Interviewer: How does a binder cover exposed hydrophobic strands while accommodating the acidic side chains around them?

Designer: That is the problem at this site on the IrrE N-terminal-like domain-containing protein from Weissella. Structures and binding effects alike are computed here, not measured.

Interviewer: The target sequence is: MIPNNLEEVEALLDMKIYQAGIQLFEDEWESDDPDVAFRTNDDEYLIIMNTNFKTPYTRVHRKAHEFSHTLYSDIQHGEAYHFSPYLRNKDEVVANHGGIKILTEIIYHEMPLEERDWMKFMDVMNLPIEYESIVQECVRTA

The starting 65-residue minibinder is: GEMENKVMIVYLRKLLEQKAPLSTMASAVELSQDILAAEPDLESPSAKENMRVVKEVQEYIKENA

Here is the predicted structure of the unmutated complex.
Amino acid sequence: MIPNNLEEVEALLDMKIYQAGIQLFEDEWESDDPDVAFRTNDDEYLIIMNTNFKTPYTRVHRKAHEFSHTLYSDIQHGEAYHFSPYLRNKDEVVANHGGIKILTEIIYHEMPLEERDWMKFMDVMNLPIEYESIVQECVRTA
Amino acid sequence: GEMENKVMIVYLRKLLEQKAPLSTMASAVELSQDILAAEPDLESPSAKENMRVVKEVQEYIKENA
Repeated sequence: MIPNNLEEVEALLDMKIYQAGIQLFEDEWESDDPDVAFRTNDDEYLIIMNTNFKTPYTRVHRKAHEFSHTLYSDIQHGEAYHFSPYLRNKDEVVANHGGIKILTEIIYHEMPLEERDWMKFMDVMNLPIEYESIVQECVRTA
Repeated sequence: GEMENKVMIVYLRKLLEQKAPLSTMASAVELSQDILAAEPDLESPSAKENMRVVKEVQEYIKENA
């Protein structure tokens, strides 16, 4: 069962990020500044979460999205990729899909299919209806 | 750009806080300088702060070389 409190899911996500060798930071930027994924010139990856980011998306979803950038986007050295879920370019499509896949794997990988409630996932993550097909797929295949 | 400046401000400060290897700091300074060289507006708050933190890290490297 997906927890109503996302703290456990986020703790597991943080563990995956640290195990991948990615540095995870927080800072208080402006309310319209997005979260960021970045690649240093030494091929290290950073994720910076803006604790003041004004957005309807949950923090755990935003973090999974940035983590997906470090895994599946071709971030150039010294280039910042940021949370932009409404953009339809290749990198944002990949990050949206990958972020949901990572989260559904954390939540559902050992759960029988008949117990997996994709609608509950949408509700808990406060995801817009546009995410339904991705979420259904990721929940089913987790 | 503005986001790259903001990222480097966070990263350089963390490297100082952690007393990271001097070579890591030097590499990060070089990256910040490249970002600033491409910056269209050096008077922006993010560019000014990036420049200030770069100077702080450079002084640390010089004092600890």

Each candidate is compared with the baseline, the best design so far. What does L31E do?

Designer: It is predicted to be advantageous and becomes the baseline. On binder helix 2, leucine lies against target F38, T40, N41 and G78. Glutamate gives up F38 and G78 but hydrogen-bonds to the N41 backbone, which may compensate in this setting.

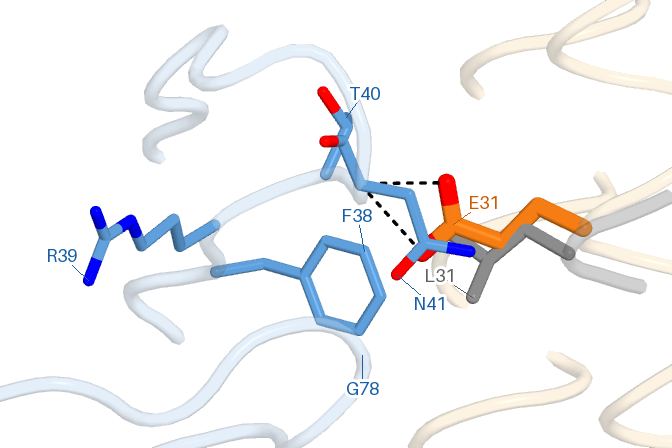
L31E beside target F38, T40 and N41, with the old side chain gray, the new one orange and target residues blue. Each close-up shows one of several predicted models, with close polar atoms joined by dashes; a bond that most other predictions lack is treated as absent in the text.

Interviewer: What about M3F with V10I, on helix 1?

Designer: The pair comes out far behind in the prediction. Position 3 trades target W29 for H82, and position 10 loses target F25. Bulkier side chains may fit poorly here, but neither mutation is isolated.

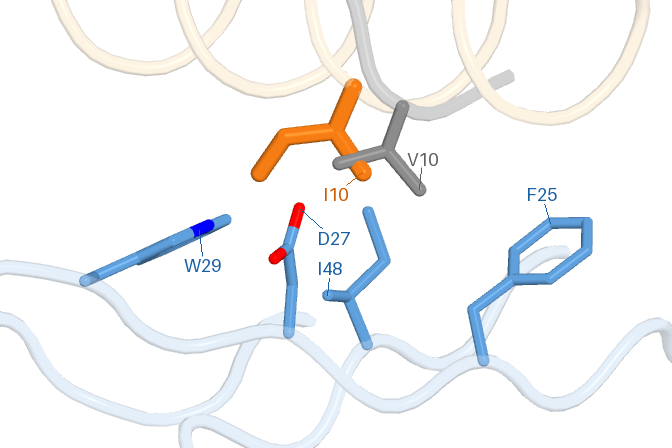
V10I with target F25, D27, W29 and I48.

Interviewer: And D34Y, on helix 2?

Designer: It scores below the baseline. Both side chains only graze target N41, so the contacts don't explain the drop.

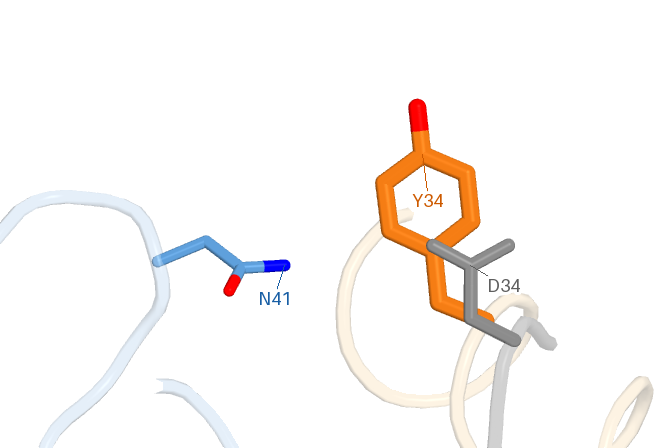
D34Y near target N41.

Interviewer: How does V10F fare?

Designer: It is predicted to be damaging. The ring meets target F25, D27, W29 and I48 as valine does, but binder M3 loses target W29 and binder Y11 loses target T40. Its bulk may shift the helix.

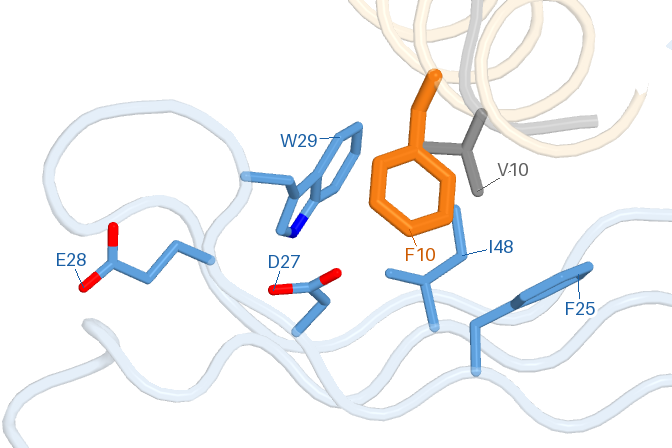
V10F among target F25, D27, W29 and I48.

Interviewer: What about V7L with V10N?

Designer: This candidate scores far below the baseline. On helix 1, L7 adds target L46, while N10 hydrogen-bonds to target D27 but leaves W29. Binder K6 also loses its salt bridge to target D33. Crowding or burial of a polar amide could be responsible.

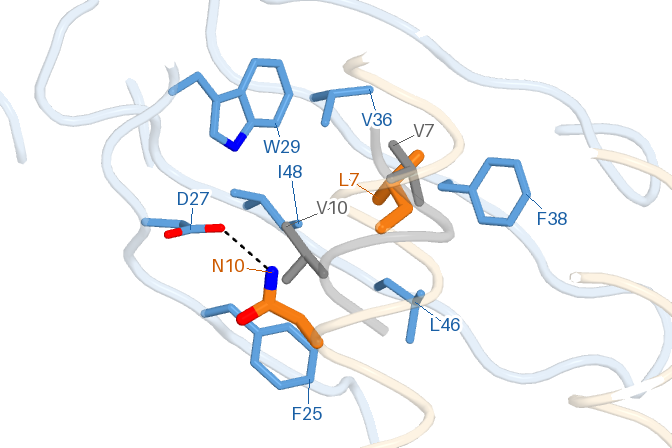
V7L and V10N with target F25, D27, F38 and L46.

Interviewer: And E2D with T24K?

Designer: They come out ahead in the prediction, and both are kept. On helix 2, threonine has no steady partner, whereas lysine forms a salt bridge with target E44. Position 2 stays near the like-charged target D33. The bridge is the likelier cause, though it isn't tested alone.

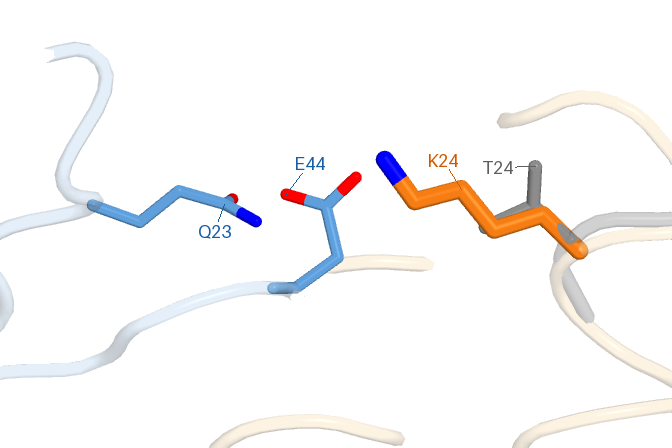
T24K with target Q23 and E44.

Interviewer: What happens with K6E, on helix 1?

Designer: It is predicted to be severely damaging. Contact with target W29 survives, but the D33 salt bridge goes and the new carboxylate sits near target D27. This acidic rim appears to favor a positive charge.

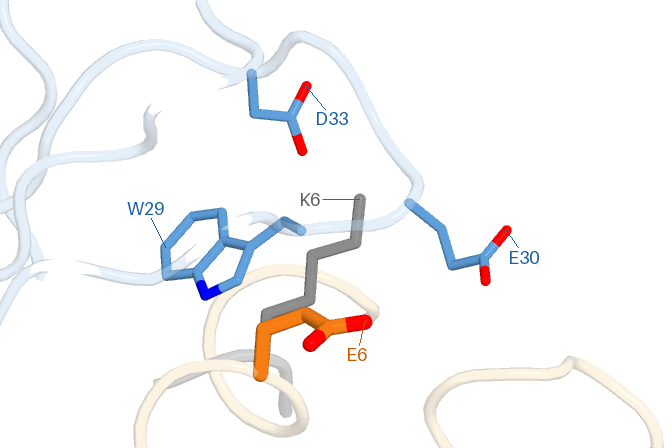
K6E with target W29, E30 and D33.

Interviewer: Take K6L, V10I, Y11R and D34E together.

Designer: They fall far behind in the prediction. L6 cannot bridge to target D33, and I10 loses target F25. R11 retains tyrosine's target partners, T40 and L46, while E34 gains a hydrogen bond to target N41. The lost bridge is one plausible cause.

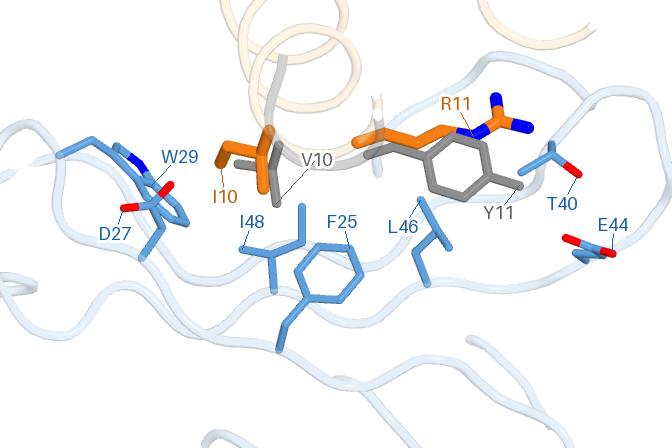
V10I and Y11R with target F25, W29, T40 and L46.

Interviewer: What about S32A with E39S?

Designer: They are predicted to be tolerated, leaving the baseline as it is. Neither position, in helix 2 and a loop respectively, steadily touches the target before or after.

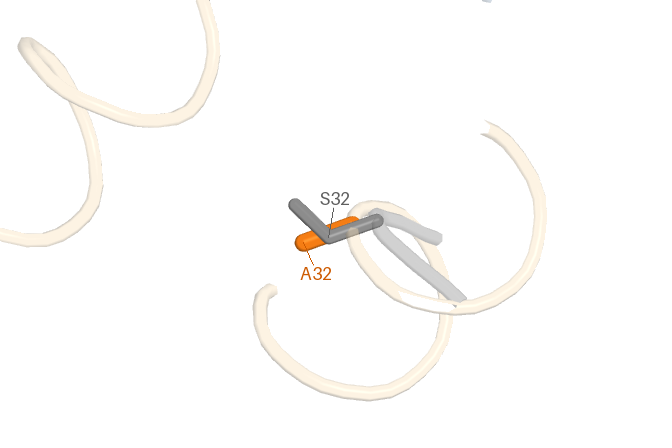
S32A, with no target residue close enough to draw.

Interviewer: And M3L?

Designer: It scores level with the baseline and isn't kept. Leucine holds target P34 and exchanges W29 and V36 for H82, apparently an even trade.

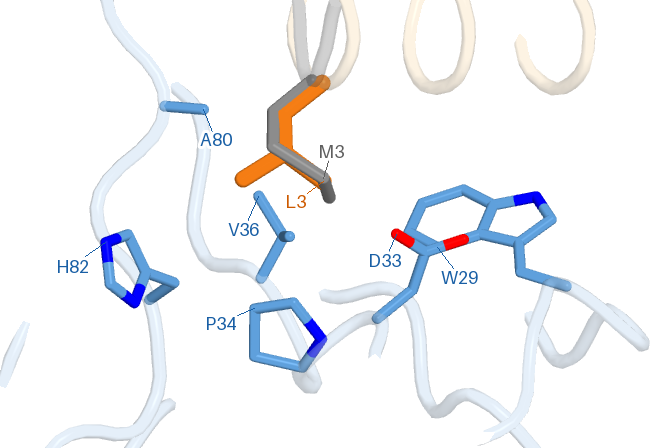
M3L with target W29, P34, V36 and H82.

Interviewer: How do D2E, E4F, K6Q and E31L fare?

Designer: Together they score far below the baseline. E2 remains near target D33, and F4 extends from target A80 to F38 and E79. However, Q6 loses the D33 bridge and L31 the hydrogen bond to target N41. Those losses may outweigh the added packing.

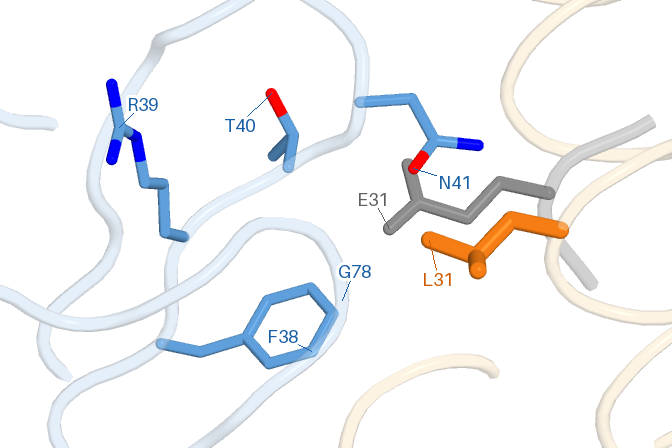
E31L with target F38, T40 and N41.

Interviewer: What about E4A, K6I, Y11R and S27K?

Designer: The set is predicted to be severely damaging. The original residues engage target A80, W29, D33, T40, L46 and D42, but this candidate cannot be placed reliably, so its contacts are unknown.

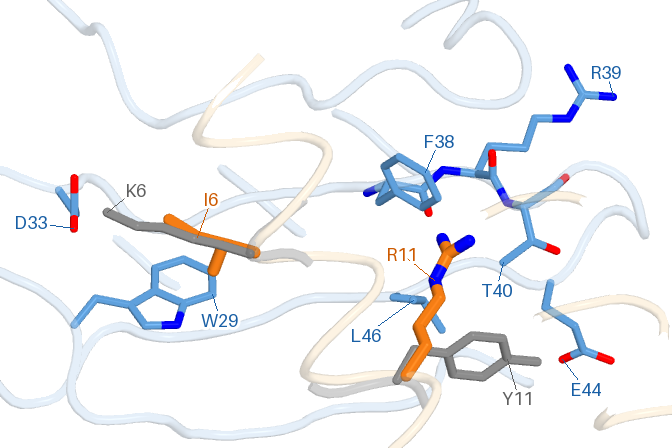
Y11R and K6I laid onto the earlier design's pose, near target W29, D33, T40 and L46.

Interviewer: And Y11A with K24L?

Designer: That comes out far behind in the prediction. Tyrosine rests on target T40 and L46, whereas alanine only brushes F25 and L46. L24 gives up the salt bridge to target E44. Either loss could matter.

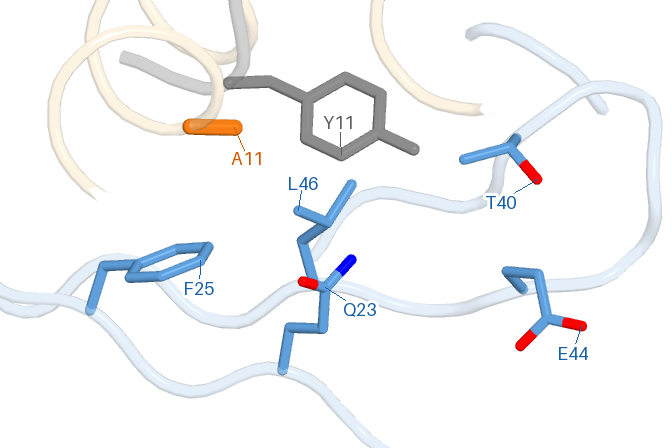
Y11A with target F25, T40 and L46.

Interviewer: What do M3L, V7A, L15Q and A20S do?

Designer: They score above the baseline, and all four carry forward. L3 swaps target W29 for H82, and A7 keeps target F38 while releasing V36 and I48. Positions 15, on helix 1, and 20, in a loop, make no steady contact. Meanwhile binder E4 gains target F38 and E79, and binder Y11 hydrogen-bonds to target E44. A smaller residue 7 may let the helix settle differently, but no mutation can take sole credit.

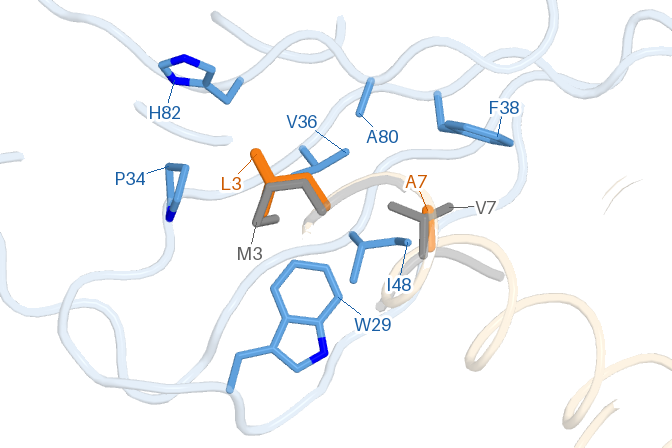
M3L and V7A with target P34, V36, F38 and H82.

Interviewer: How does E31L fare on this baseline?

Designer: It is predicted to be tolerated, and glutamate stays. Leucine loses the hydrogen bond to the target N41 backbone but regains F38 and G78, while binder S27 bonds to N41. Glutamate's earlier advantage seems to depend on its surroundings.

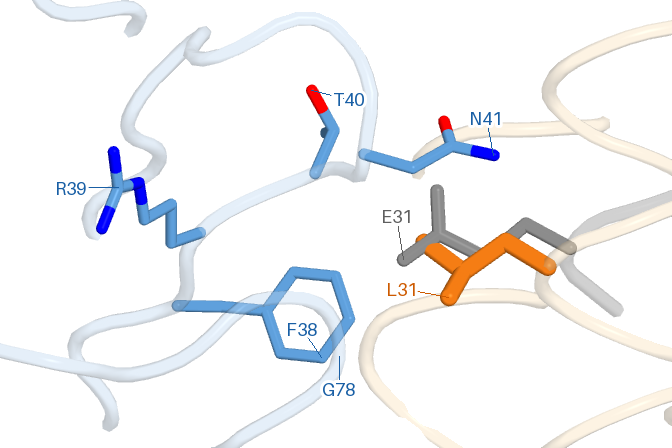
E31L beside target F38, T40, N41 and G78.

Interviewer: And V10F here?

Designer: It scores far below the baseline. Either residue touches target F25, D27 and I48, though binder Y11 stops packing against target E44. Excess bulk is again plausible, but the contacts say little.

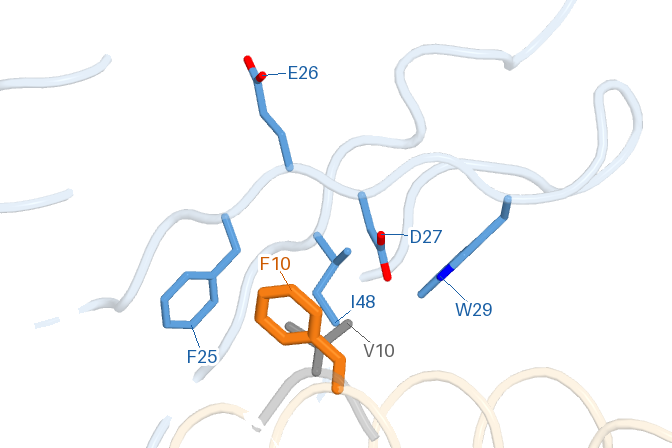
V10F with target F25, D27 and I48.

Interviewer: What about D34E?

Designer: It comes out even in the prediction and isn't adopted. The longer side chain turns a glancing contact with target N41 into a hydrogen bond, without evident benefit.

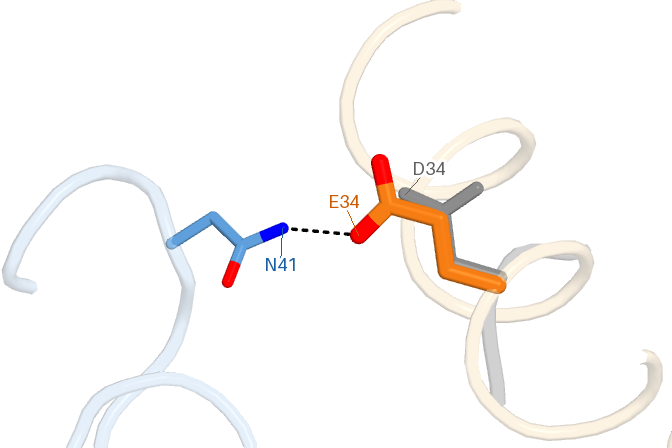
D34E near target N41.

Interviewer: And D2T, V10I, S27D and E31D?

Designer: The combination is predicted to be damaging. T2 escapes the like charge of target D33, but binder D27 introduces another such pairing with target D42. I10 adds target W29, and D31 bonds to target N41 but loses T40. The new repulsion may contribute.

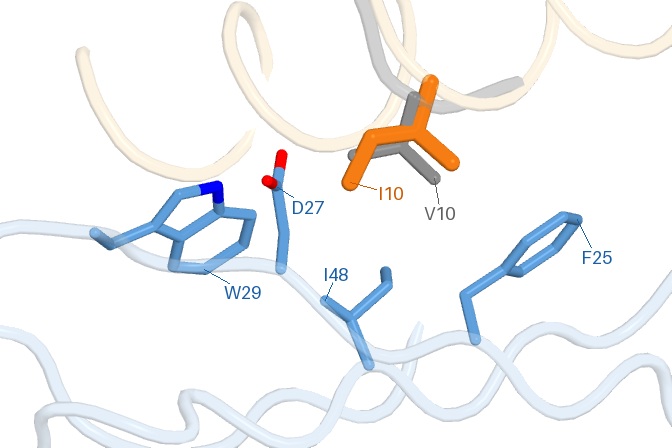
V10I among target F25, D27, W29 and I48.

Interviewer: What about L3K, E4K, K24W and D34N?

Designer: They land far behind in the prediction. K3 loses target P34, and K4 exchanges a hydrogen bond to the target A80 backbone for a salt bridge with E79. W24 and N34 have no steady partners. Target E44 loses both its salt bridge and its hydrogen bond from binder Y11, which may be costly.

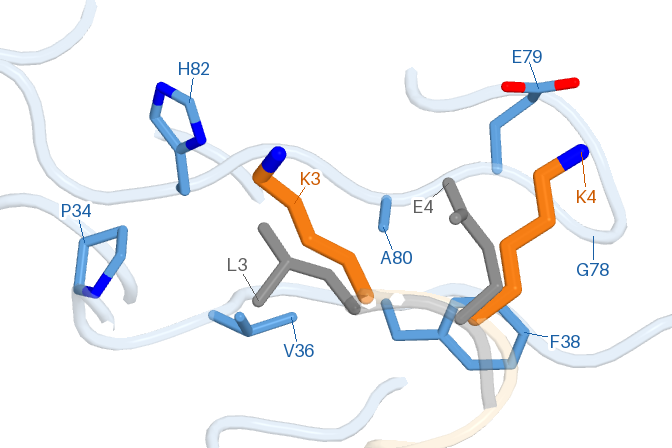
L3K and E4K with target P34, E79, A80 and H82.

Interviewer: Which design is best overall?

Designer: The one carrying E2D, M3L, V7A, L15Q, A20S, T24K and L31E. It scores far above the start, with a confidently predicted interface.

Its sequence is: GDLENKAMIVYLRKQLEQKSPLSKMASAVEESQDILAAEPDLESPSAKENMRVVKEVQEYIKENA

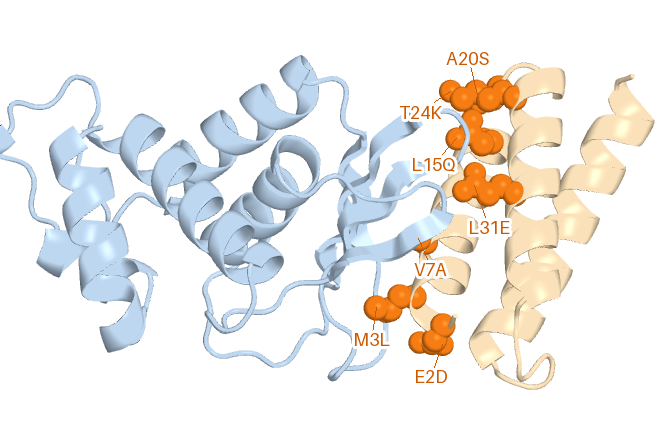
The final complex, with the target pale blue, the binder pale orange and side chains that differ from the start as orange spheres.

Interviewer: What does this target want from a binder?

Designer: The predictions favor modest hydrophobic side chains along helix 1: leucine or methionine at 3 near target P34 and V36, alanine at 7 against target F38, and valine at 10 against target F25 and I48. Binder Y11 covers target T40 and L46, and binder E4 bonds to the target A80 backbone.

Around that core, they favor lysines at 6 and 24, facing target D33 and E44. Position 31 takes glutamate or, in the final background, leucine. The preferences at 4, 7, 11 and 24 rest only on combined mutations.

The clearest things to avoid are phenylalanine at 10, an acid at 6 and tyrosine at 34. Every candidate that gives up either lysine's salt bridge also falls far behind in the prediction.